Designing a minibinder against an iron-sulfur cluster assembly protein

A methionine sits in a loop of our target, just after a leucine and just before a run of glycines. The target is an iron-sulfur cluster assembly accessory protein from Cyanophyceae, and the binder is a helical protein of 91 residues. Every structure here is a model, and every effect on binding is a prediction rather than a measurement.

Target sequence: MIQITPTAAQEIKRIQRSRNVPDSFLRLSIAKGGCLDFIYQFSLEMEPQEGDRQYSSRNIKILVDPSDETSLADLNLDFSEDLMGGGFRFSNPIATKICNCGQSFQTSP

Starting binder: GSAEYREYLRILRKLRELFKKLKIKVKEEEVEKIARDIVEEIKKKGIDKSKRREYGEFIYKVVLKYLDEEGKKKLEEYRKHLEKYYYALLN

In silico complex, binder last:
Amino acid sequence: MIQITPTAAQEIKRIQRSRNVPDSFLRLSIAKGGCLDFIYQFSLEMEPQEGDRQYSSRNIKILVDPSDETSLADLNLDFSEDLMGGGFRFSNPIATKICNCGQSFQTSP
Amino acid sequence: GSAEYREYLRILRKLRELFKKLKIKVKEEEVEKIARDIVEEIKKKGIDKSKRREYGEFIYKVVLKYLDEEGKKKLEEYRKHLEKYYYALLN
Repeated sequence: MIQITPTAAQEIKRIQRSRNVPDSFLRLSIAKGGCLDFIYQFSLEMEPQEGDRQYSSRNIKILVDPSDETSLADLNLDFSEDLMGGGFRFSNPIATKICNCGQSFQTSP
Repeated sequence: GSAEYREYLRILRKLRELFKKLKIKVKEEEVEKIARDIVEEIKKKGIDKSKRREYGEFIYKVVLKYLDEEGKKKLEEYRKHLEKYYYALLN
């Protein structure tokens, strides 16, 4: 189950309001790249695409491409504020190692 | 006043957390100096904390002045990371 923490939901909603897209969807995806094998990506989109898997957590509408569904099935998305703004934090049971950047991960030992 | 001192303590705590997160080594007396500078500049310039990108860049500029070359490199790397993965979302 994809879960968004209260702090992450609050920050996503704040960003949606700031960009004047309150009804937008949060697309979550995995791409090859970063300092390890994979990097998490997310963006705000106005409409689903054909074949999208749709989820909801704390009133955040989420889109996932079918190819990423299994890998993101138990993703936890958090946000922690810091002095320079903050960062979204991805926690995923399939990740065996996470890069210092917090955005890149690997699944093999 | 009391409110200003509480803000200083809040900023000092967050600054310590930031340096720990980024593995930037700074002597405690310098960390305290940075926190005082931040509080003074906020008060002097009326910095709006709700403007996350502008506030973050203000923090970057103040902190950068106190760091050695290794620390500057780490802080710049984090600023570029925020630009790519956080600040870009704000537009």

That methionine is M84. The binder's first, third and fourth helices gather around it and its neighbor L83, while the fourth continues toward the target's I15, F42 and F88. Each trial makes one or more swaps in the template, meaning the best design so far.

Trial 1 is L90->E, near the end of the fourth helix, where the leucine rests on the target's I15. The variant is predicted to bind more avidly than the template. Glutamate keeps that contact, adds a salt bridge to the target's R14 and hydrogen-bonds to its S18, so a charge seems to suit this polar edge. E90 carries forward.

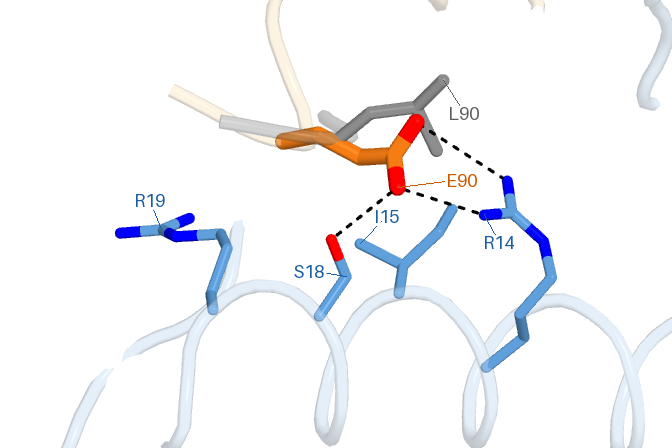
L90->E beside the target's R14, I15, S18 and R19, with the old side chain gray, the new one orange and target residues blue. Throughout, dashed lines are the polar contacts of just the one model drawn; some don't hold up in repeat predictions, and the text doesn't count them.

Trial 2 combines Y5->E, K14->A and Y78->K. Y5 has no steady target contact, K14 touches L83 and hydrogen-bonds to the E81 backbone, and Y78 lies against D82 and M84, hydrogen-bonding to the former. Affinity is estimated to be far lower than the template's. K78 forms a salt bridge with D82, but the ring is gone, as is K14's hydrogen bond. Either loss could matter.

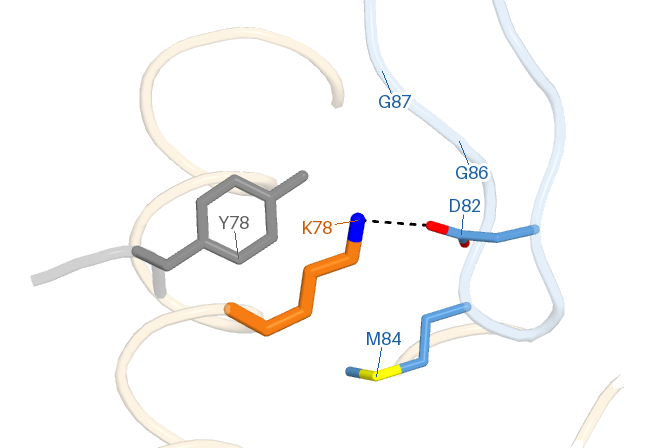
Y78->K with the target's D82, M84, G86 and G87.

Trial 3 makes L82->I, Y86->F and E90->D in the fourth helix. L82 touches M84, Y86 hydrogen-bonds to the target's E11 and G85 backbone, and E90 pairs with R14. The prediction: a much worse binder. No reliable placement emerges, so the missing hydroxyl, shorter acid and altered branching all remain suspects.

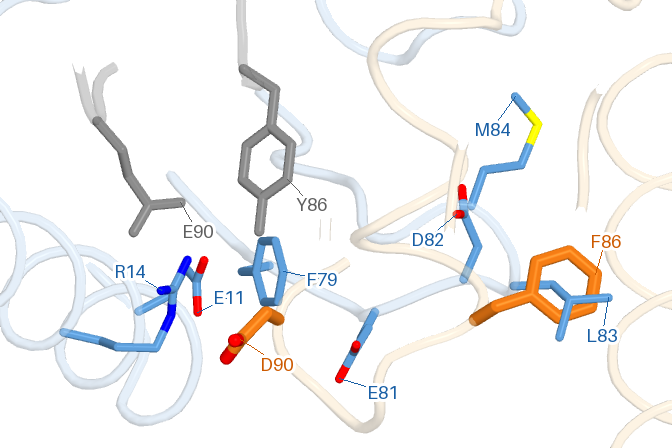
Y86->F and E90->D, laid onto the earlier design's pose, near the target's E11, R14, F79 and E81 through M84.

Trial 4 tries I59->V, L82->Y and Y87->L. I59 contacts the target's L83 and M84, L82 contacts M84, and Y87 hydrogen-bonds to its backbone. Computed against the template, the outcome is strongly negative for binding. Again the pose is uncertain, perhaps because so much around the methionine changes at once.

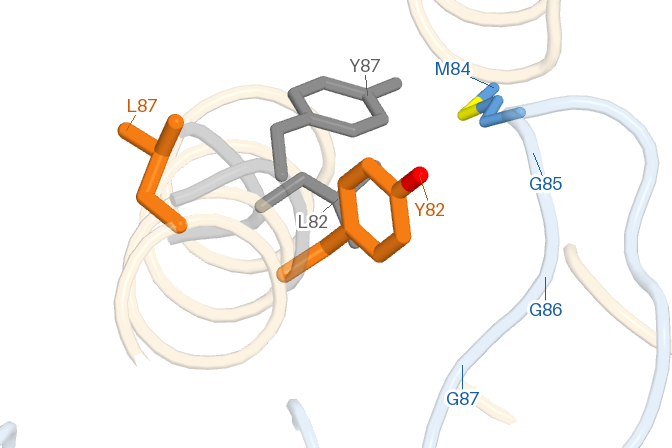
L82->Y and Y87->L by the target's M84 through G87.

Trial 5 makes L82->F alone, replacing that same neighbor of M84. The variant is expected to bind much less avidly than the template. The ring lies on the target's G85 through G87 instead, and the binder's L18 loses touch with D82 and M84. The extra bulk probably shifts how the loop sits.

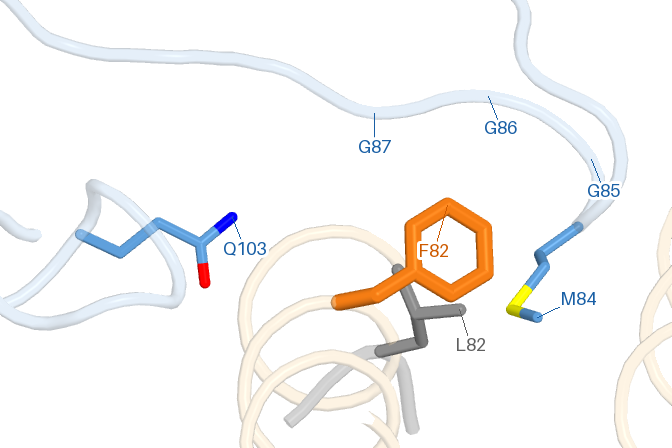
L82->F with the target's M84 through G87 and Q103.

Trial 6 brings K14->E, L22->R and L89->F. K14 meets the target's E81 and L83, L22 grazes N100, and L89 rests on I15 and F42. Estimated affinity falls far below the template's. With no trustworthy pose, repulsion between the new glutamate and the acidic loop is only one possible cause.

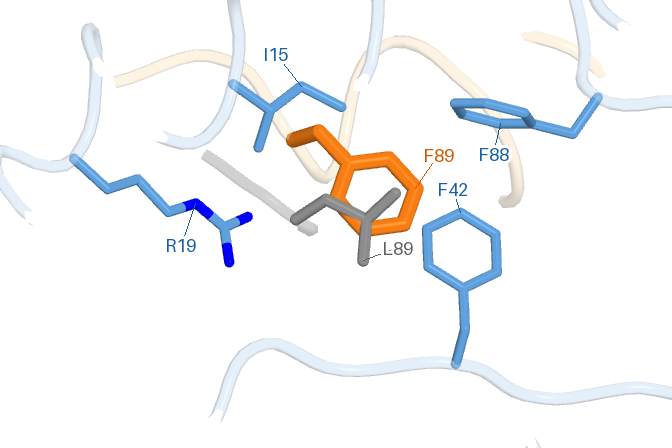
L89->F among the target's I15, R19, F42 and F88.

Trial 7 is Y85->Q, replacing a fourth-helix tyrosine that leans on the target's I39. The modeled result: a better binder. Glutamine lies against the target's F42 and F88 and hydrogen-bonds to Q103 and the F88 backbone. A slimmer side chain with a polar tip apparently suits this strand. Q85 joins the template.

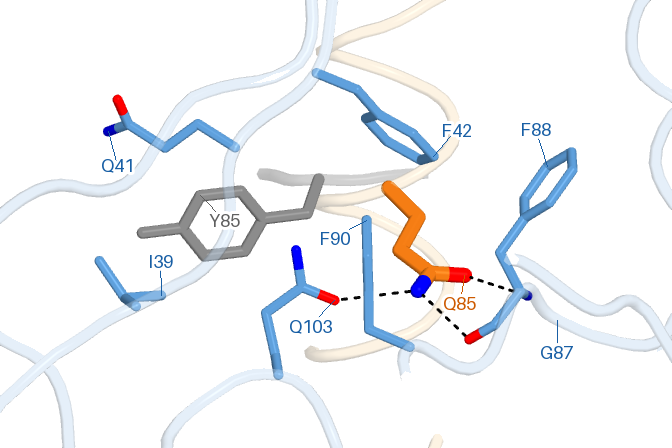
Y85->Q with nearby target residues, including I39, F42, F88 and Q103.

Trial 8 is A88->P, where the alanine now touches the target's F42. Relative to the template, the computed outcome is sharply negative. Proline makes no steady contact, and the binder's Q85 also leaves F42. Lacking a backbone NH, proline may distort this end of the helix.

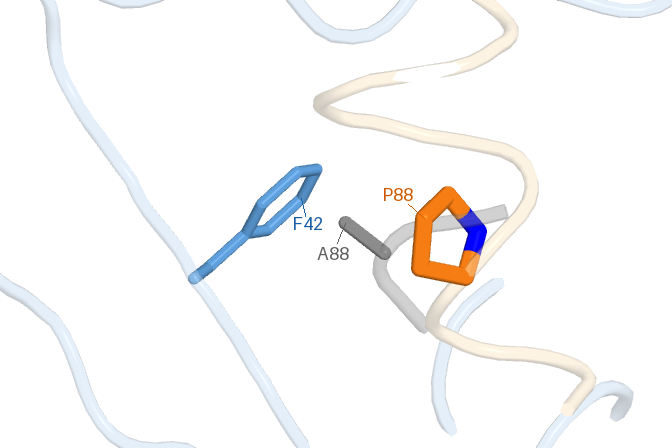
A88->P next to the target's F42.

Trial 9 makes G1->S at the binder's tip, which has no lasting contact with the target. The variant is predicted to bind about as well as the template. Serine finds no partner either, and the swap is not kept.

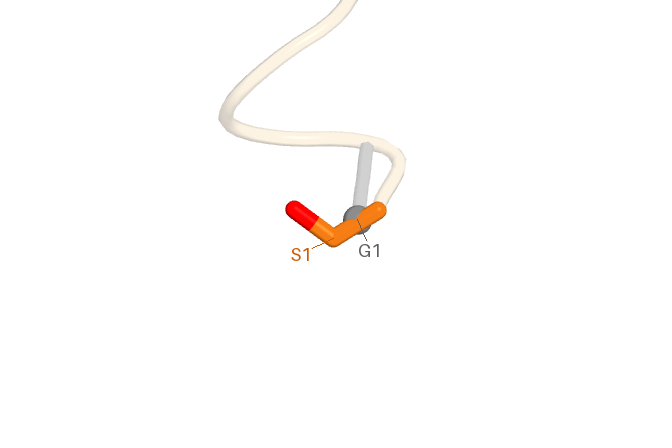
G1->S, with the old binder laid onto the new pose and no target residue close enough to draw.

Trial 10 is L75->I, at a fourth-helix contact with M84. Affinity is estimated to be close to the template's. Isoleucine still touches the methionine, suggesting that either greasy shape serves. L75 stays.

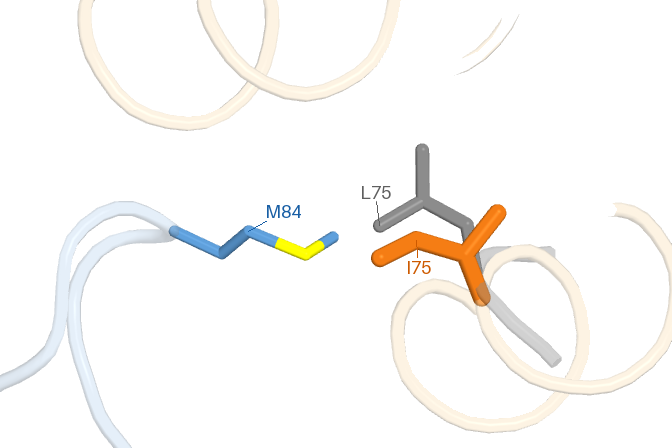
L75->I beside the target's M84.

Trial 11 groups R52->K, Y66->H and R79->W. In the third helix, R52 forms salt bridges with the target's E11 and E81, close to the like-charged R14, while Y66 has no steady partner. R79, in the fourth, touches M84. The prediction: a better binder. K52 keeps the bridges and adds contact with G85, and H66 stays clear of the target. W79 lies on M84, which gains the binder's I59 as a contact and loses L82. An aromatic ring plausibly suits methionine, but no swap can be credited alone. All three carry forward.

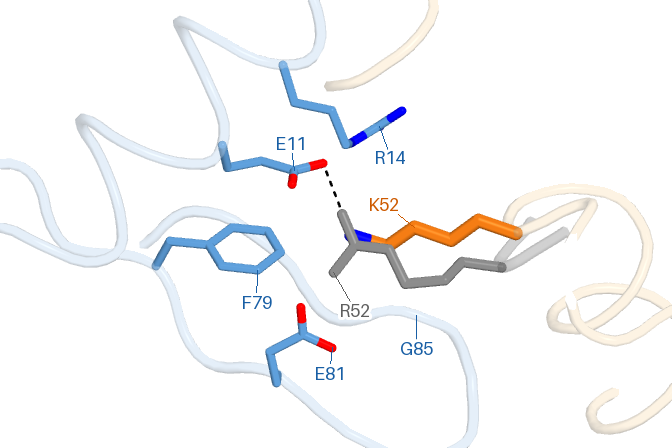
R52->K with the target's E11, R14, F79, E81 and G85.

Trial 12 is I38->T, at a second-helix residue that just brushes the target's L83. The computed effect on binding is negative compared with the template. Threonine makes no steady contact, and the binder's I59 slips off M84. The isoleucine may support the hydrophobic packing behind the interface.

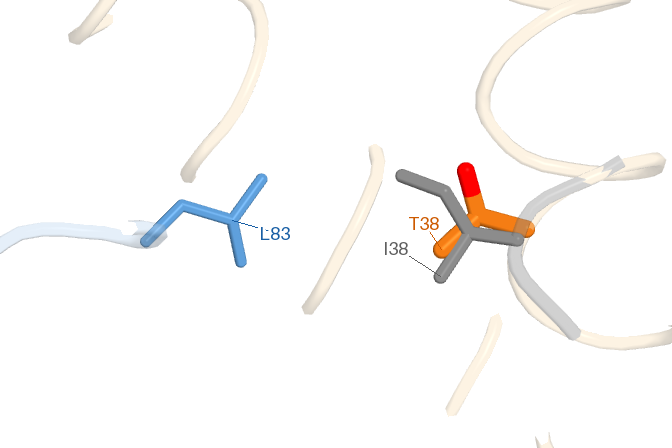
I38->T near the target's L83.

Trial 13 is G56->A, at a third-helix glycine that skims M84. The variant is expected to bind far less avidly than the template. The added methyl meets M84, while the binder's Q85 loses its hold on F88. Even this small addition may push the target out of position.

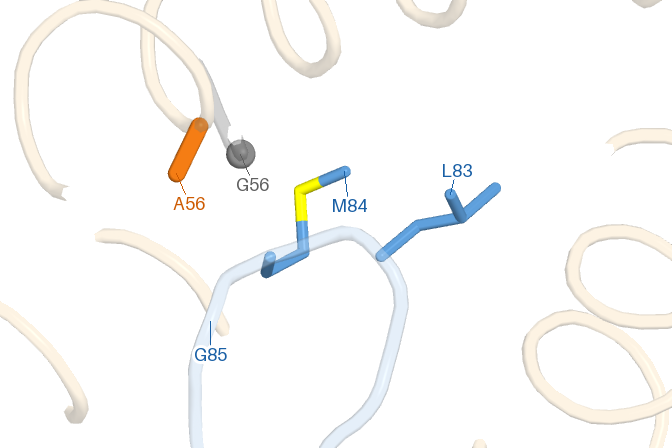
G56->A facing the target's L83, M84 and G85.

Trial 14 makes G56->L at the same spot beside M84. Its affinity is estimated to be much lower than the template's. Leucine contacts both M84 and G85. With alanine faring similarly, the glycine's likely value is the room it leaves for the loop.

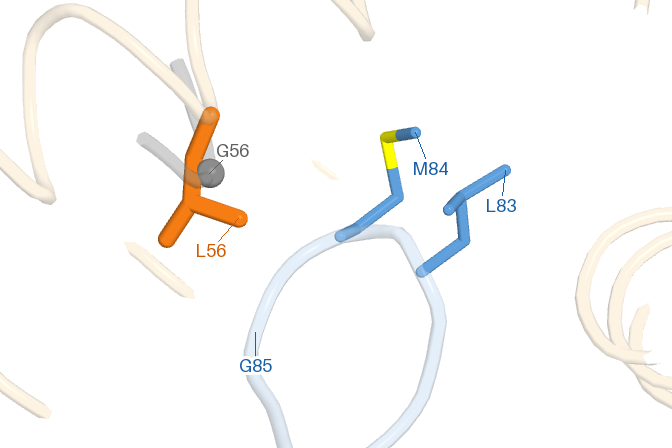
G56->L facing the target's L83, M84 and G85.

Trial 15 is Y55->W, next door, where tyrosine lightly touches the target's L83. The predicted result: a far worse binder. Tryptophan hydrogen-bonds to the L83 backbone, and the binder's Y86 loses contact with I15. These changes don't readily explain so large a drop.

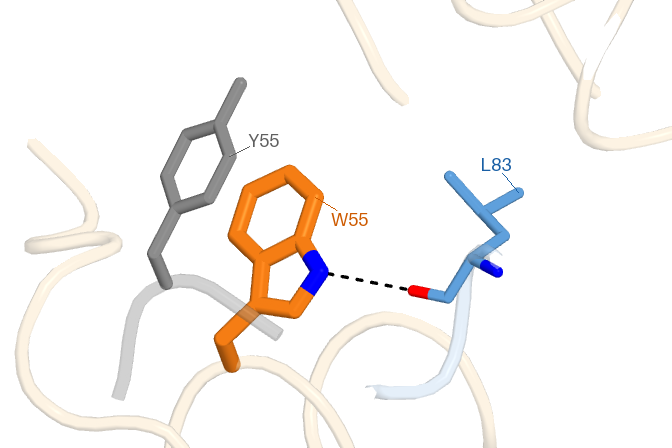
Y55->W beside the target's L83.

Trial 16 combines Y60->W, A88->E and L89->F. Y60 touches M84, A88 touches F42, and L89 sits among the target's I15, F42, S43 and F88. Computed against the template, the outcome is heavily negative. W60 keeps M84, F89 reaches further to L26 and L44, and E88 gives up F42 while its backbone hydrogen-bonds to R19. Crowding is plausible, but no single swap can be blamed.

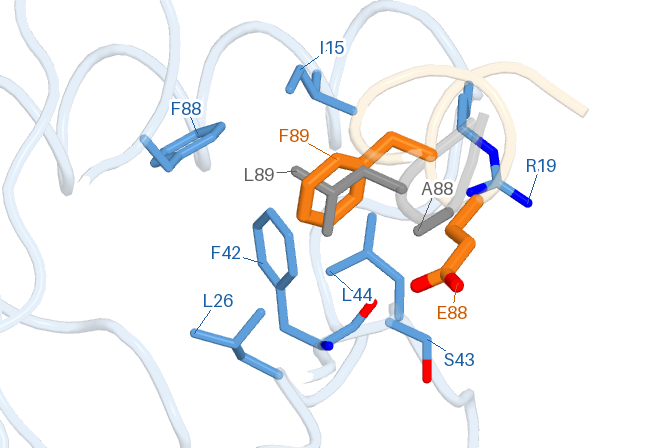
L89->F and A88->E with target residues including I15, R19, L26, F42, L44 and F88.

Trial 17 is K21->P, at a first-helix lysine that forms a salt bridge with the target's D82. The variant is predicted to bind about as well as the template. The bridge disappears, which suggests it contributes little. The template keeps K21.

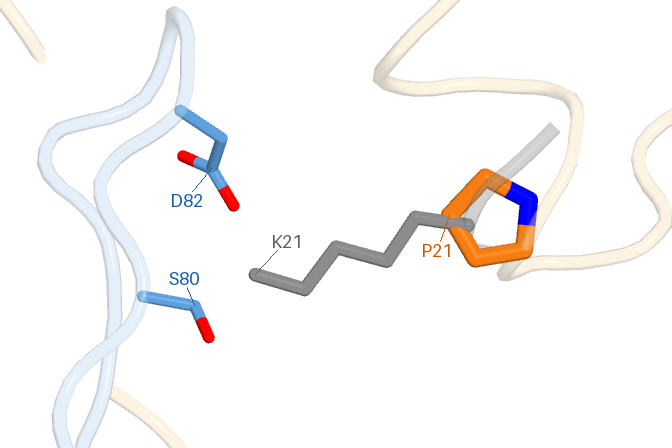
K21->P near the target's S80 and D82.

Trial 18 is Q85->N, where glutamine contacts the target's F42, F88 and Q103. Estimated affinity is far below the template's. Asparagine only brushes the target's I39 through F42, and the binder's A88 and L89 lose contacts too. One carbon shorter, its amide probably cannot reach glutamine's hydrogen-bond partners.

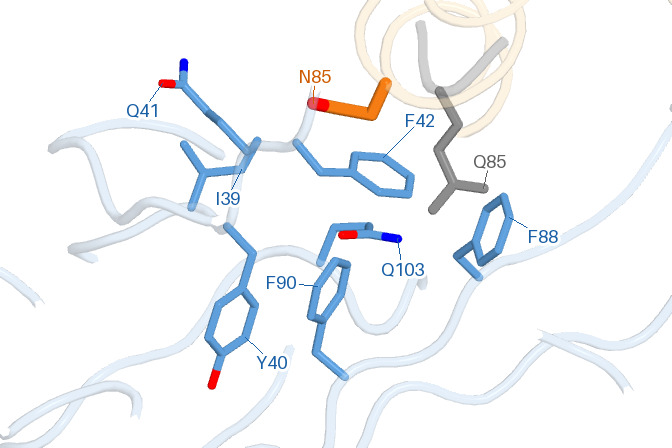
Q85->N with the target's I39 through F42, F88, F90 and Q103.

The best design overall comes from trial 11 and carries R52->K, Y66->H, R79->W, Y85->Q and L90->E. Its interface is modeled with confidence, and it is predicted to bind far better than the starting design.

Final binder: GSAEYREYLRILRKLRELFKKLKIKVKEEEVEKIARDIVEEIKKKGIDKSKKREYGEFIYKVVLKHLDEEGKKKLEEYWKHLEKQYYALEN

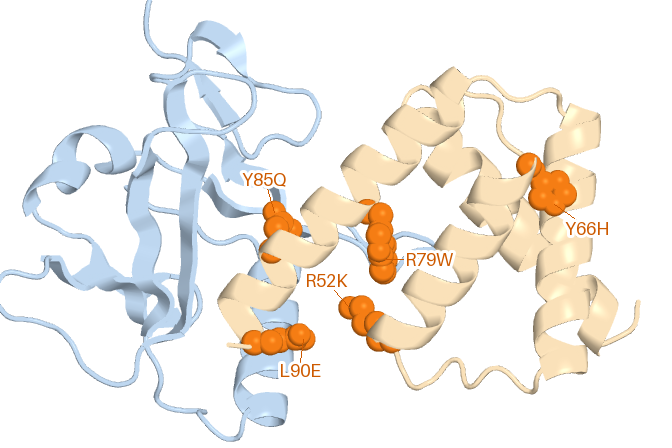
The whole final complex, with the target pale blue, the binder pale orange and side chains that differ from the start as orange spheres.

Against this target, the predictions favor a hydrophobic and aromatic cradle for L83 and M84, formed here by the binder's L15, L18, I59, Y60, L75, Y78 and W79, with glycine at 56 leaving room. At the target's F42 and F88, they favor glutamine at binder position 85 for its reach and hydrogen bonds, alongside alanine at 88 and leucine at 89. The best model also sets K52 between the target's E11 and E81 and has Y86 hydrogen-bonding to E11. Glutamate is favored over leucine at 90, although its contacts are not among the steady ones in that model.

The predictions argue against added bulk at binder positions 55, 56 and 82, threonine at 38, proline at 88 and a shorter amide at 85. Around this loop, a new contact is no guarantee of better predicted binding.